Engineer: The target is a putative GAF sensor protein from Actinoplanes: MNTITTTELFSRLGQPARIQQIARYDVFDSTLQAQLDALSARTADLLGTPVSMVSVVLDSSQFIIGQHGVPGWMAEVQGTPAEWALCSHTVLAGEPYCIADGTVDPVHADNPLFAMAPIRSYAGVPLTDDSGHVLGAHCVIDVVPRTFTDADIATLTTGATEAMRLLTEHRTRPHPAG

The starting design is a 75-residue minibinder: GEEERKAFVFLLSGIAFLLYKERRRLIRIAGLDGDEEVVKEDDETLYSKIVKVFKSNGRDEAEADYFFNYFMSLA

Structure prediction before any mutation:
Amino acid sequence: MNTITTTELFSRLGQPARIQQIARYDVFDSTLQAQLDALSARTADLLGTPVSMVSVVLDSSQFIIGQHGVPGWMAEVQGTPAEWALCSHTVLAGEPYCIADGTVDPVHADNPLFAMAPIRSYAGVPLTDDSGHVLGAHCVIDVVPRTFTDADIATLTTGATEAMRLLTEHRTRPHPAG
Amino acid sequence: GEEERKAFVFLLSGIAFLLYKERRRLIRIAGLDGDEEVVKEDDETLYSKIVKVFKSNGRDEAEADYFFNYFMSLA
Repeated sequence: MNTITTTELFSRLGQPARIQQIARYDVFDSTLQAQLDALSARTADLLGTPVSMVSVVLDSSQFIIGQHGVPGWMAEVQGTPAEWALCSHTVLAGEPYCIADGTVDPVHADNPLFAMAPIRSYAGVPLTDDSGHVLGAHCVIDVVPRTFTDADIATLTTGATEAMRLLTEHRTRPHPAG
Repeated sequence: GEEERKAFVFLLSGIAFLLYKERRRLIRIAGLDGDEEVVKEDDETLYSKIVKVFKSNGRDEAEADYFFNYFMSLA
């Protein structure tokens, strides 16, 4: 049985050190977004899924900072509440997180996204930086139930490594003291 | 119907506003909230998203402008 509640989700995602680390990255840079869109398209092609994303997850929101194939409304607003985001669970796990069929999954079956998008299966891997903080996830979504294999996860992990390399090129350094 | 489309437009605009508030939080934590160009670009991003949401649902920019100013009055 999953023991993570909505209150626990908010408190664990909202740790100040994690949010401060995310703030070091220029995650809204348009060149980075173009690169992460291209990365997401490659991952979707390699895994044969209609959707792939790169996300950054705060305690109230998920920012979609790269994507291929998301519904038009999601492409327009470029994010969701954190409570709707499957990537919130990947961030909390700090390891690959898979859902074979979200509509019958006891944790996710009531998620409003299933009424707003044709989502059935998910696989995500964490975007962990050199501080050890998980910033978000690289993921794929399919419109049919699917059990993602170890080979699928290895492909996702290669994409997540590249996503972190791109993000790190856009990390601003803290100002020196004084 | 029309009522369902209104509710959808309001929901999407509310999500865009949530993301705007969370972007401002990141800007503040990064120490960039005193940079007027960064703040202006962030406000323009919210406006652009709300206009897109309204136009994609058969509404015009004048209505989007009214709701943008409403959201900004809440901030």

Where does it sit?

Analyst: Its first helix runs from target W73, W84 and M116, past P81 and F63, to a hydrophobic patch formed by I22, A23, F28 and L58. Its second helix meets target E76, V77 and Q78. All structures and outcomes here are computed, with binding effects predicted by scoring modelled interfaces rather than measured.

Engineer: With that design as the baseline, what does L26→K + K49→N do?

Analyst: Binder L26 sits in the hydrophobic patch, while K49 touches target V77 and Q78 and hydrogen-bonds to the V77 backbone. The variant is far inferior by the score. It has no reliable pose. Burying a charge is a plausible cost, but either mutation could be responsible.

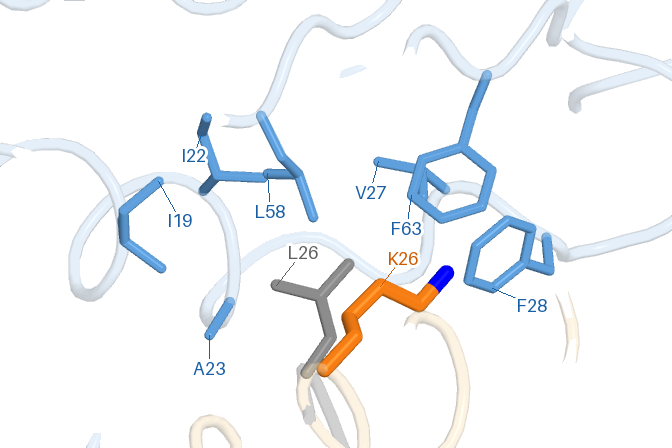
L26→K is overlaid on the earlier pose near target I22, A23, F28 and L58, with the old side chain gray, the new orange and the target blue. These views use one predicted model apiece and draw its polar contacts as dashes; the text follows the consensus of the predictions, so the two can differ.

Engineer: What about E41→K?

Analyst: Binder E41, in helix 2, makes no lasting target contact. The score is essentially unchanged, so the baseline stays. Lysine makes none either, and binder K49 stops resting against target Q78.

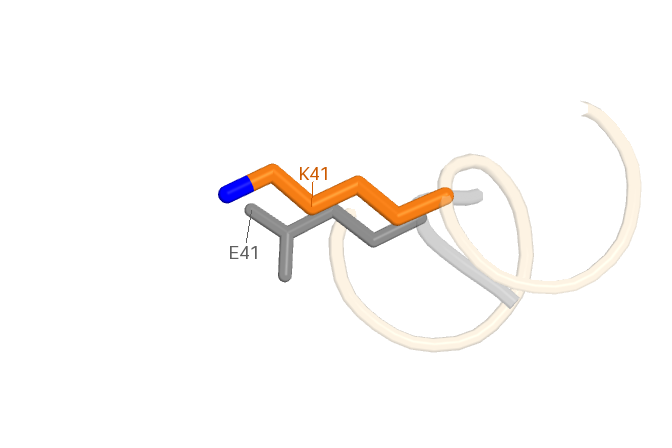
E41→K is shown with no target residue close enough to draw.

Engineer: And F54→L + Y66→D?

Analyst: These residues, in helices 2 and 3, have no consistent contact with the target. The pair is superior by the score and becomes the baseline. Neither replacement engages the target, though binder L18 now touches target S61. Any benefit is probably indirect.

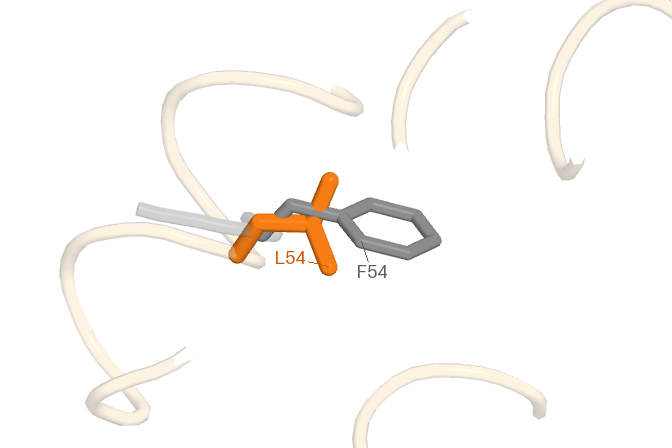
F54→L appears without nearby target residues.

Engineer: How does L18→V + A30→S fare?

Analyst: In helix 1, L18 lies against target S61 and P81, and A30 grazes target A23. By the score, this is much inferior. Serine still grazes that alanine, but valine loses both contacts, suggesting that it is too short.

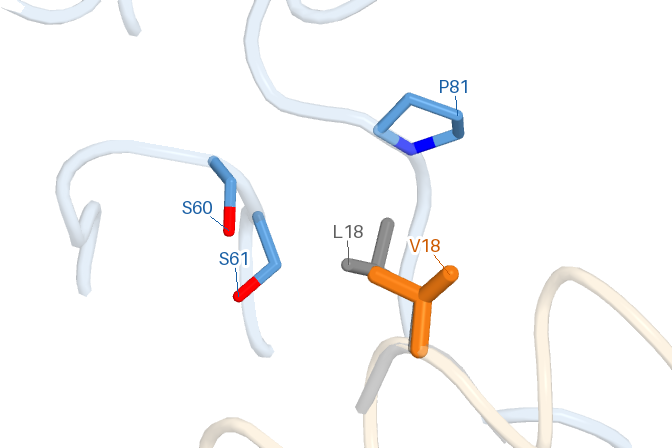
L18→V is shown beside target S60, S61 and P81.

Engineer: What does E41→K do on the current baseline?

Analyst: The glutamate still lacks a steady target partner. This time the mutation scores as superior and is carried forward. Lysine gains no partner, so contacts do not explain why the outcome differs between backgrounds.

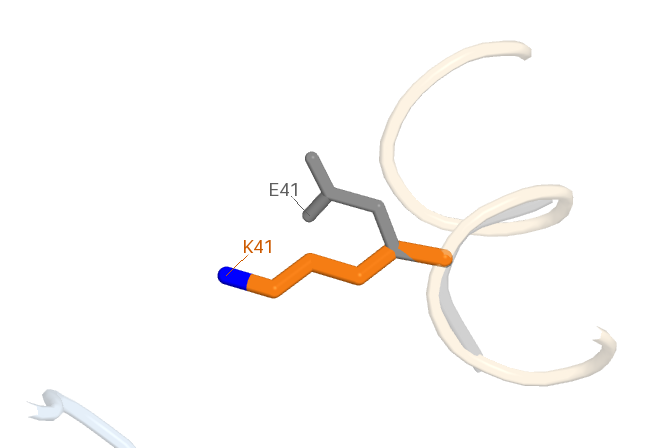
E41→K is drawn with no target residue in range.

Engineer: Take I15→S + L26→I.

Analyst: Binder I15 nestles among target V77, T80, P81 and W84, while L26 occupies the hydrophobic patch. The result is far inferior by the score, and its placement is uncertain. Serine gives up nonpolar surface and branched isoleucine may fit the patch poorly, but their effects cannot be separated.

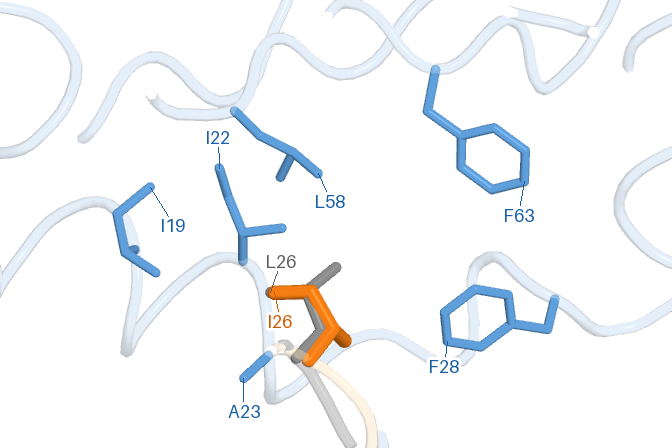
L26→I is shown among target I22, A23, F28 and L58.

Engineer: And D42→A + L54→A?

Analyst: Neither helix 2 residue holds a target contact. The score rates the variant superior, making it the baseline. The alanines also stay off the target, while binder L12 gains target V77 and binder R23 loses target F63. Those shifts offer no clear explanation.

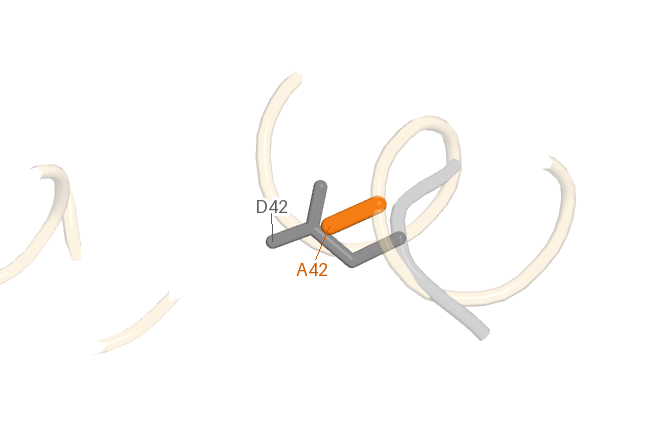
D42→A appears with no target residue nearby.

Engineer: What happens with A16→Y + I29→Y?

Analyst: Binder A16 just brushes target V77, and binder I29 rests on target Q20 and A23. This variant scores as markedly inferior. Y16 presses on target V77, and Y29 meets target I19 and Q20. Binder I15 loses target T80, and binder K49 trades target V77 for a hydrogen bond to Q78. The bulky rings may displace neighboring contacts.

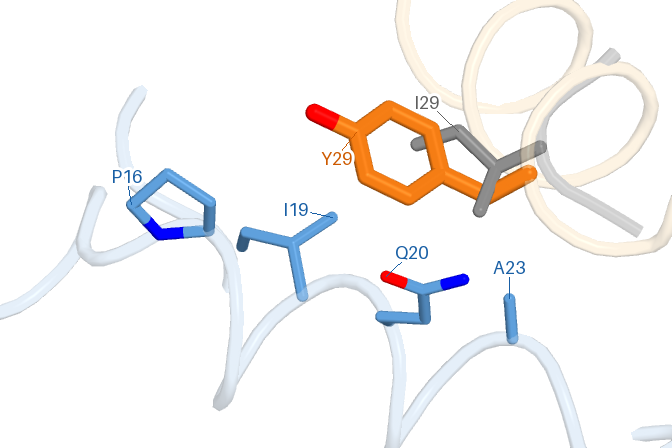
I29→Y is shown near target P16, I19, Q20 and A23.

Engineer: How about S56→L?

Analyst: Binder S56 hydrogen-bonds to target E76. The variant is level by the score and is not kept. Leucine lies against target G72 and W73 instead, perhaps offsetting the lost bond with nonpolar contact.

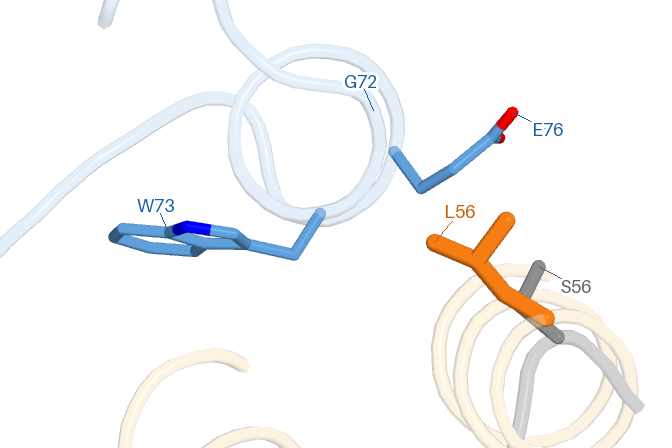
S56→L is shown beside target G72, W73 and E76.

Engineer: And L18→H + L19→V?

Analyst: Binder L18 touches target S61 and P81, while L19 covers target F63, V77 and G79. Together the mutations are far inferior by the score. Histidine hydrogen-bonds to target S60 but leaves P81, and valine loses target V77. New polar bonds apparently cannot replace the leucines' fit, though neither mutation is isolated.

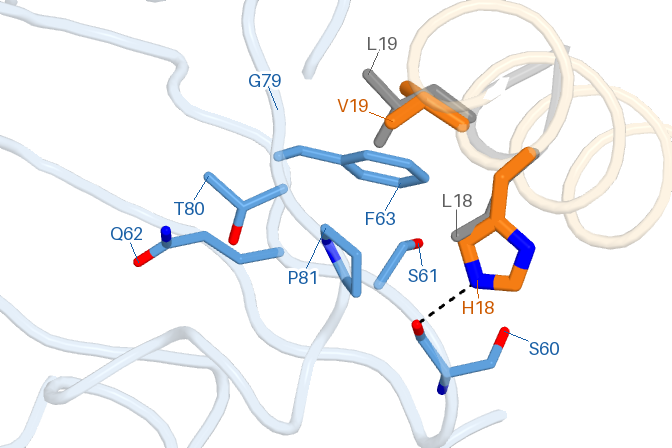
L18→H + L19→V is shown with target S60, S61, F63, G79 and P81.

Engineer: What about R23→L + V53→R?

Analyst: Binder R23 leans on target F28, and binder V53 skims target E76 and V77. The score puts this far below the baseline. L23 reaches target F28 and F63, and R53 forms a salt bridge with target E76. However, binder L19 loses target V77 and G79, and binder E22 loses target F63. The new contacts may come at the expense of helix 1's seating.

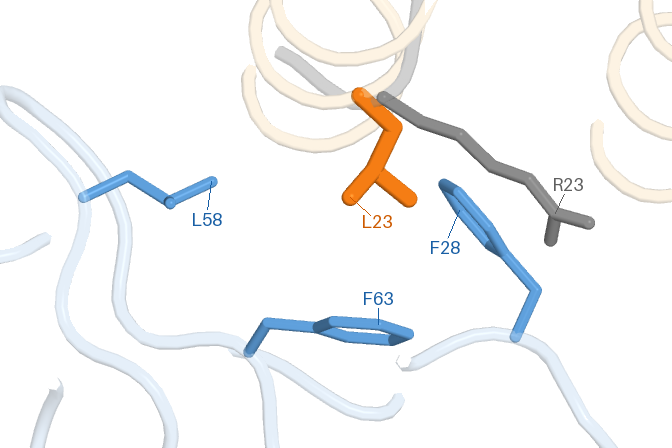
R23→L is shown near target F28, L58 and F63.

Engineer: What does I15→R do alone?

Analyst: The isoleucine contacts target V77, T80, P81 and W84. Arginine is inferior by the score. It retains only V77 and P81, and binder L18 loses its contacts too. A long, charged side chain probably suits this largely nonpolar spot poorly.

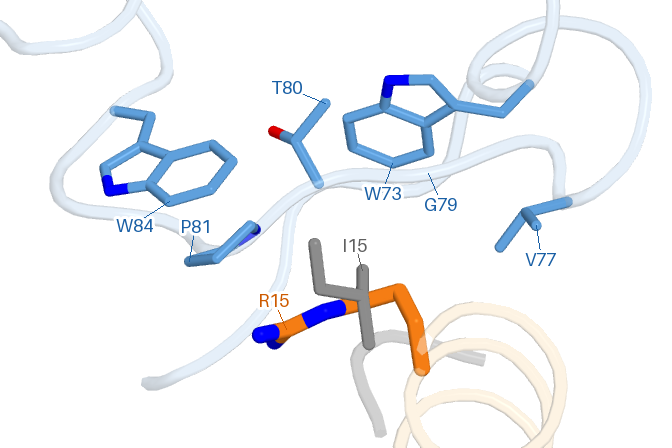
I15→R is shown among target V77, T80, P81 and W84.

Engineer: And E22→Q + R25→K?

Analyst: Binder E22 touches target L58, S60, S61 and F63, bonds to the S60 backbone and lies near the like-charged D59. Binder R25 forms a salt bridge with that aspartate. The score hardly moves, and the baseline stands. Glutamine adds hydrogen bonds to target D59, S60 and S61, and lysine keeps the bridge. Removing the apparent repulsion brings no predicted gain in this pair.

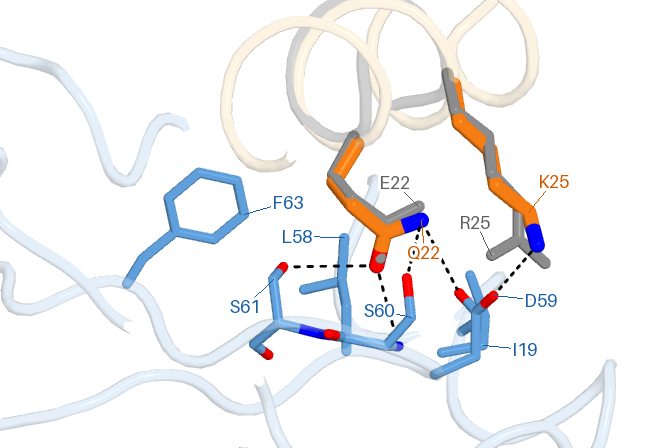
E22→Q + R25→K is shown beside target L58, D59, S60, S61 and F63.

Engineer: How does L12→T compare?

Analyst: Binder L12 rests on target W73 and V77. The variant roughly ties by the score and is not adopted. Threonine keeps W73, while binder I15 gains target W73 and binder A16 settles against target V77, possibly compensating.

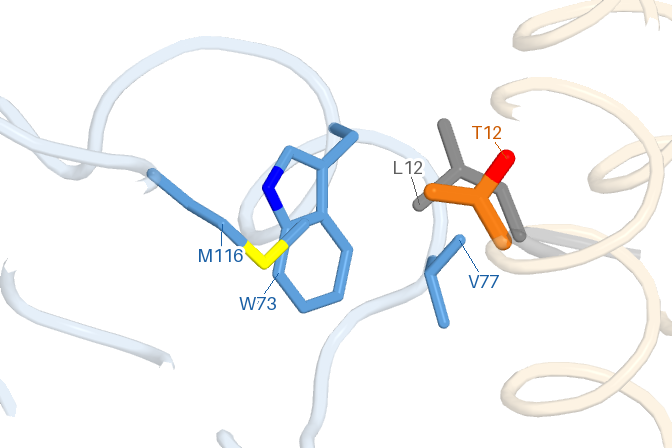
L12→T is shown near target W73, V77 and M116.

Engineer: And L12→I?

Analyst: This replaces the same leucine on target W73 and V77. It is neither superior nor inferior by the score, so leucine stays. Isoleucine also keeps only W73, with similar adjustments by its neighbors, suggesting a tolerant position.

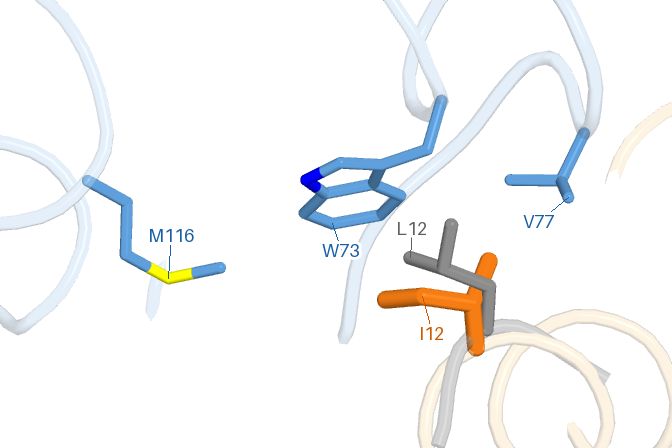
L12→I is shown with target W73, V77 and M116.

Engineer: What about R23→Q + R25→K?

Analyst: The arginines contact target F28 and D59, respectively. The score is comparable, leaving the baseline in place. Glutamine touches target F28 and F63, and lysine preserves the salt bridge, so neither position seems to need arginine specifically.

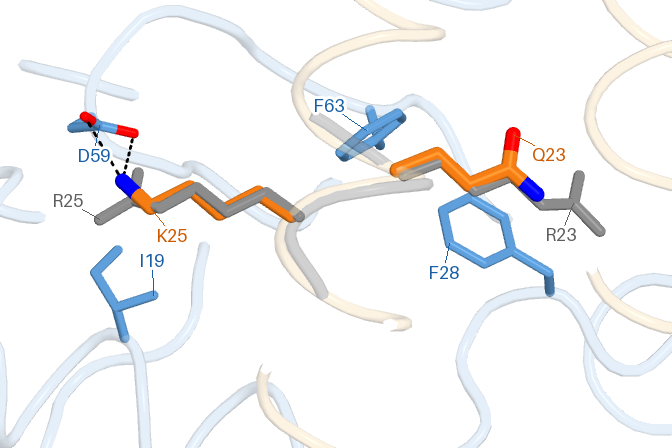
R23→Q + R25→K is shown near target F28, D59 and F63.

Engineer: Which design is best overall?

Analyst: The one carrying E41→K + D42→A + F54→A + Y66→D, which is far superior to the start by the score and has a confidently predicted interface: GEEERKAFVFLLSGIAFLLYKERRRLIRIAGLDGDEEVVKKADETLYSKIVKVAKSNGRDEAEADDFFNYFMSLA

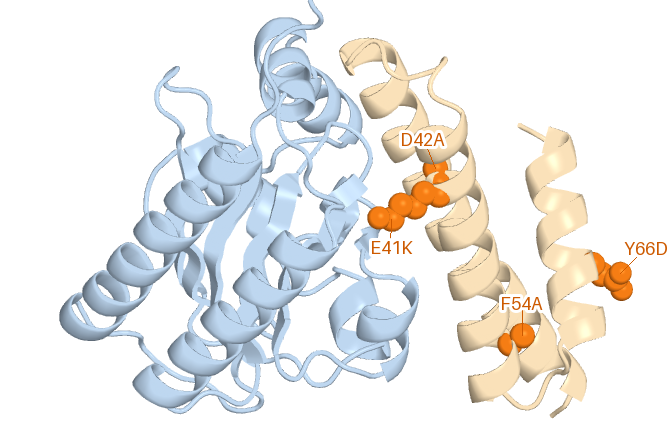
The final complex shows the target in pale blue, the binder in pale orange and side chains that differ from the start as orange spheres.

Engineer: So what does this target want from a binder?

Analyst: The predictions favor a helix with well-fitted aliphatic side chains: I15 against target P81 and W84, L18 against target P81, L19 against target F63 and V77, and L26 in the patch around target F28. Only I15 is supported by a single mutation; the others are inferred from pairs.

Around that core, the favored designs keep glutamate or glutamine at binder position 22, a positive charge at 25 facing target D59, and K49 by the target's V77 backbone. Binder positions 12, 23 and 56 allow some variety.

The predictions argue against shortening the core side chains, making them polar or charged, or adding bulk beside them. Every retained mutation lies outside the contact surface, so they favor preserving that face while varying the helices behind it.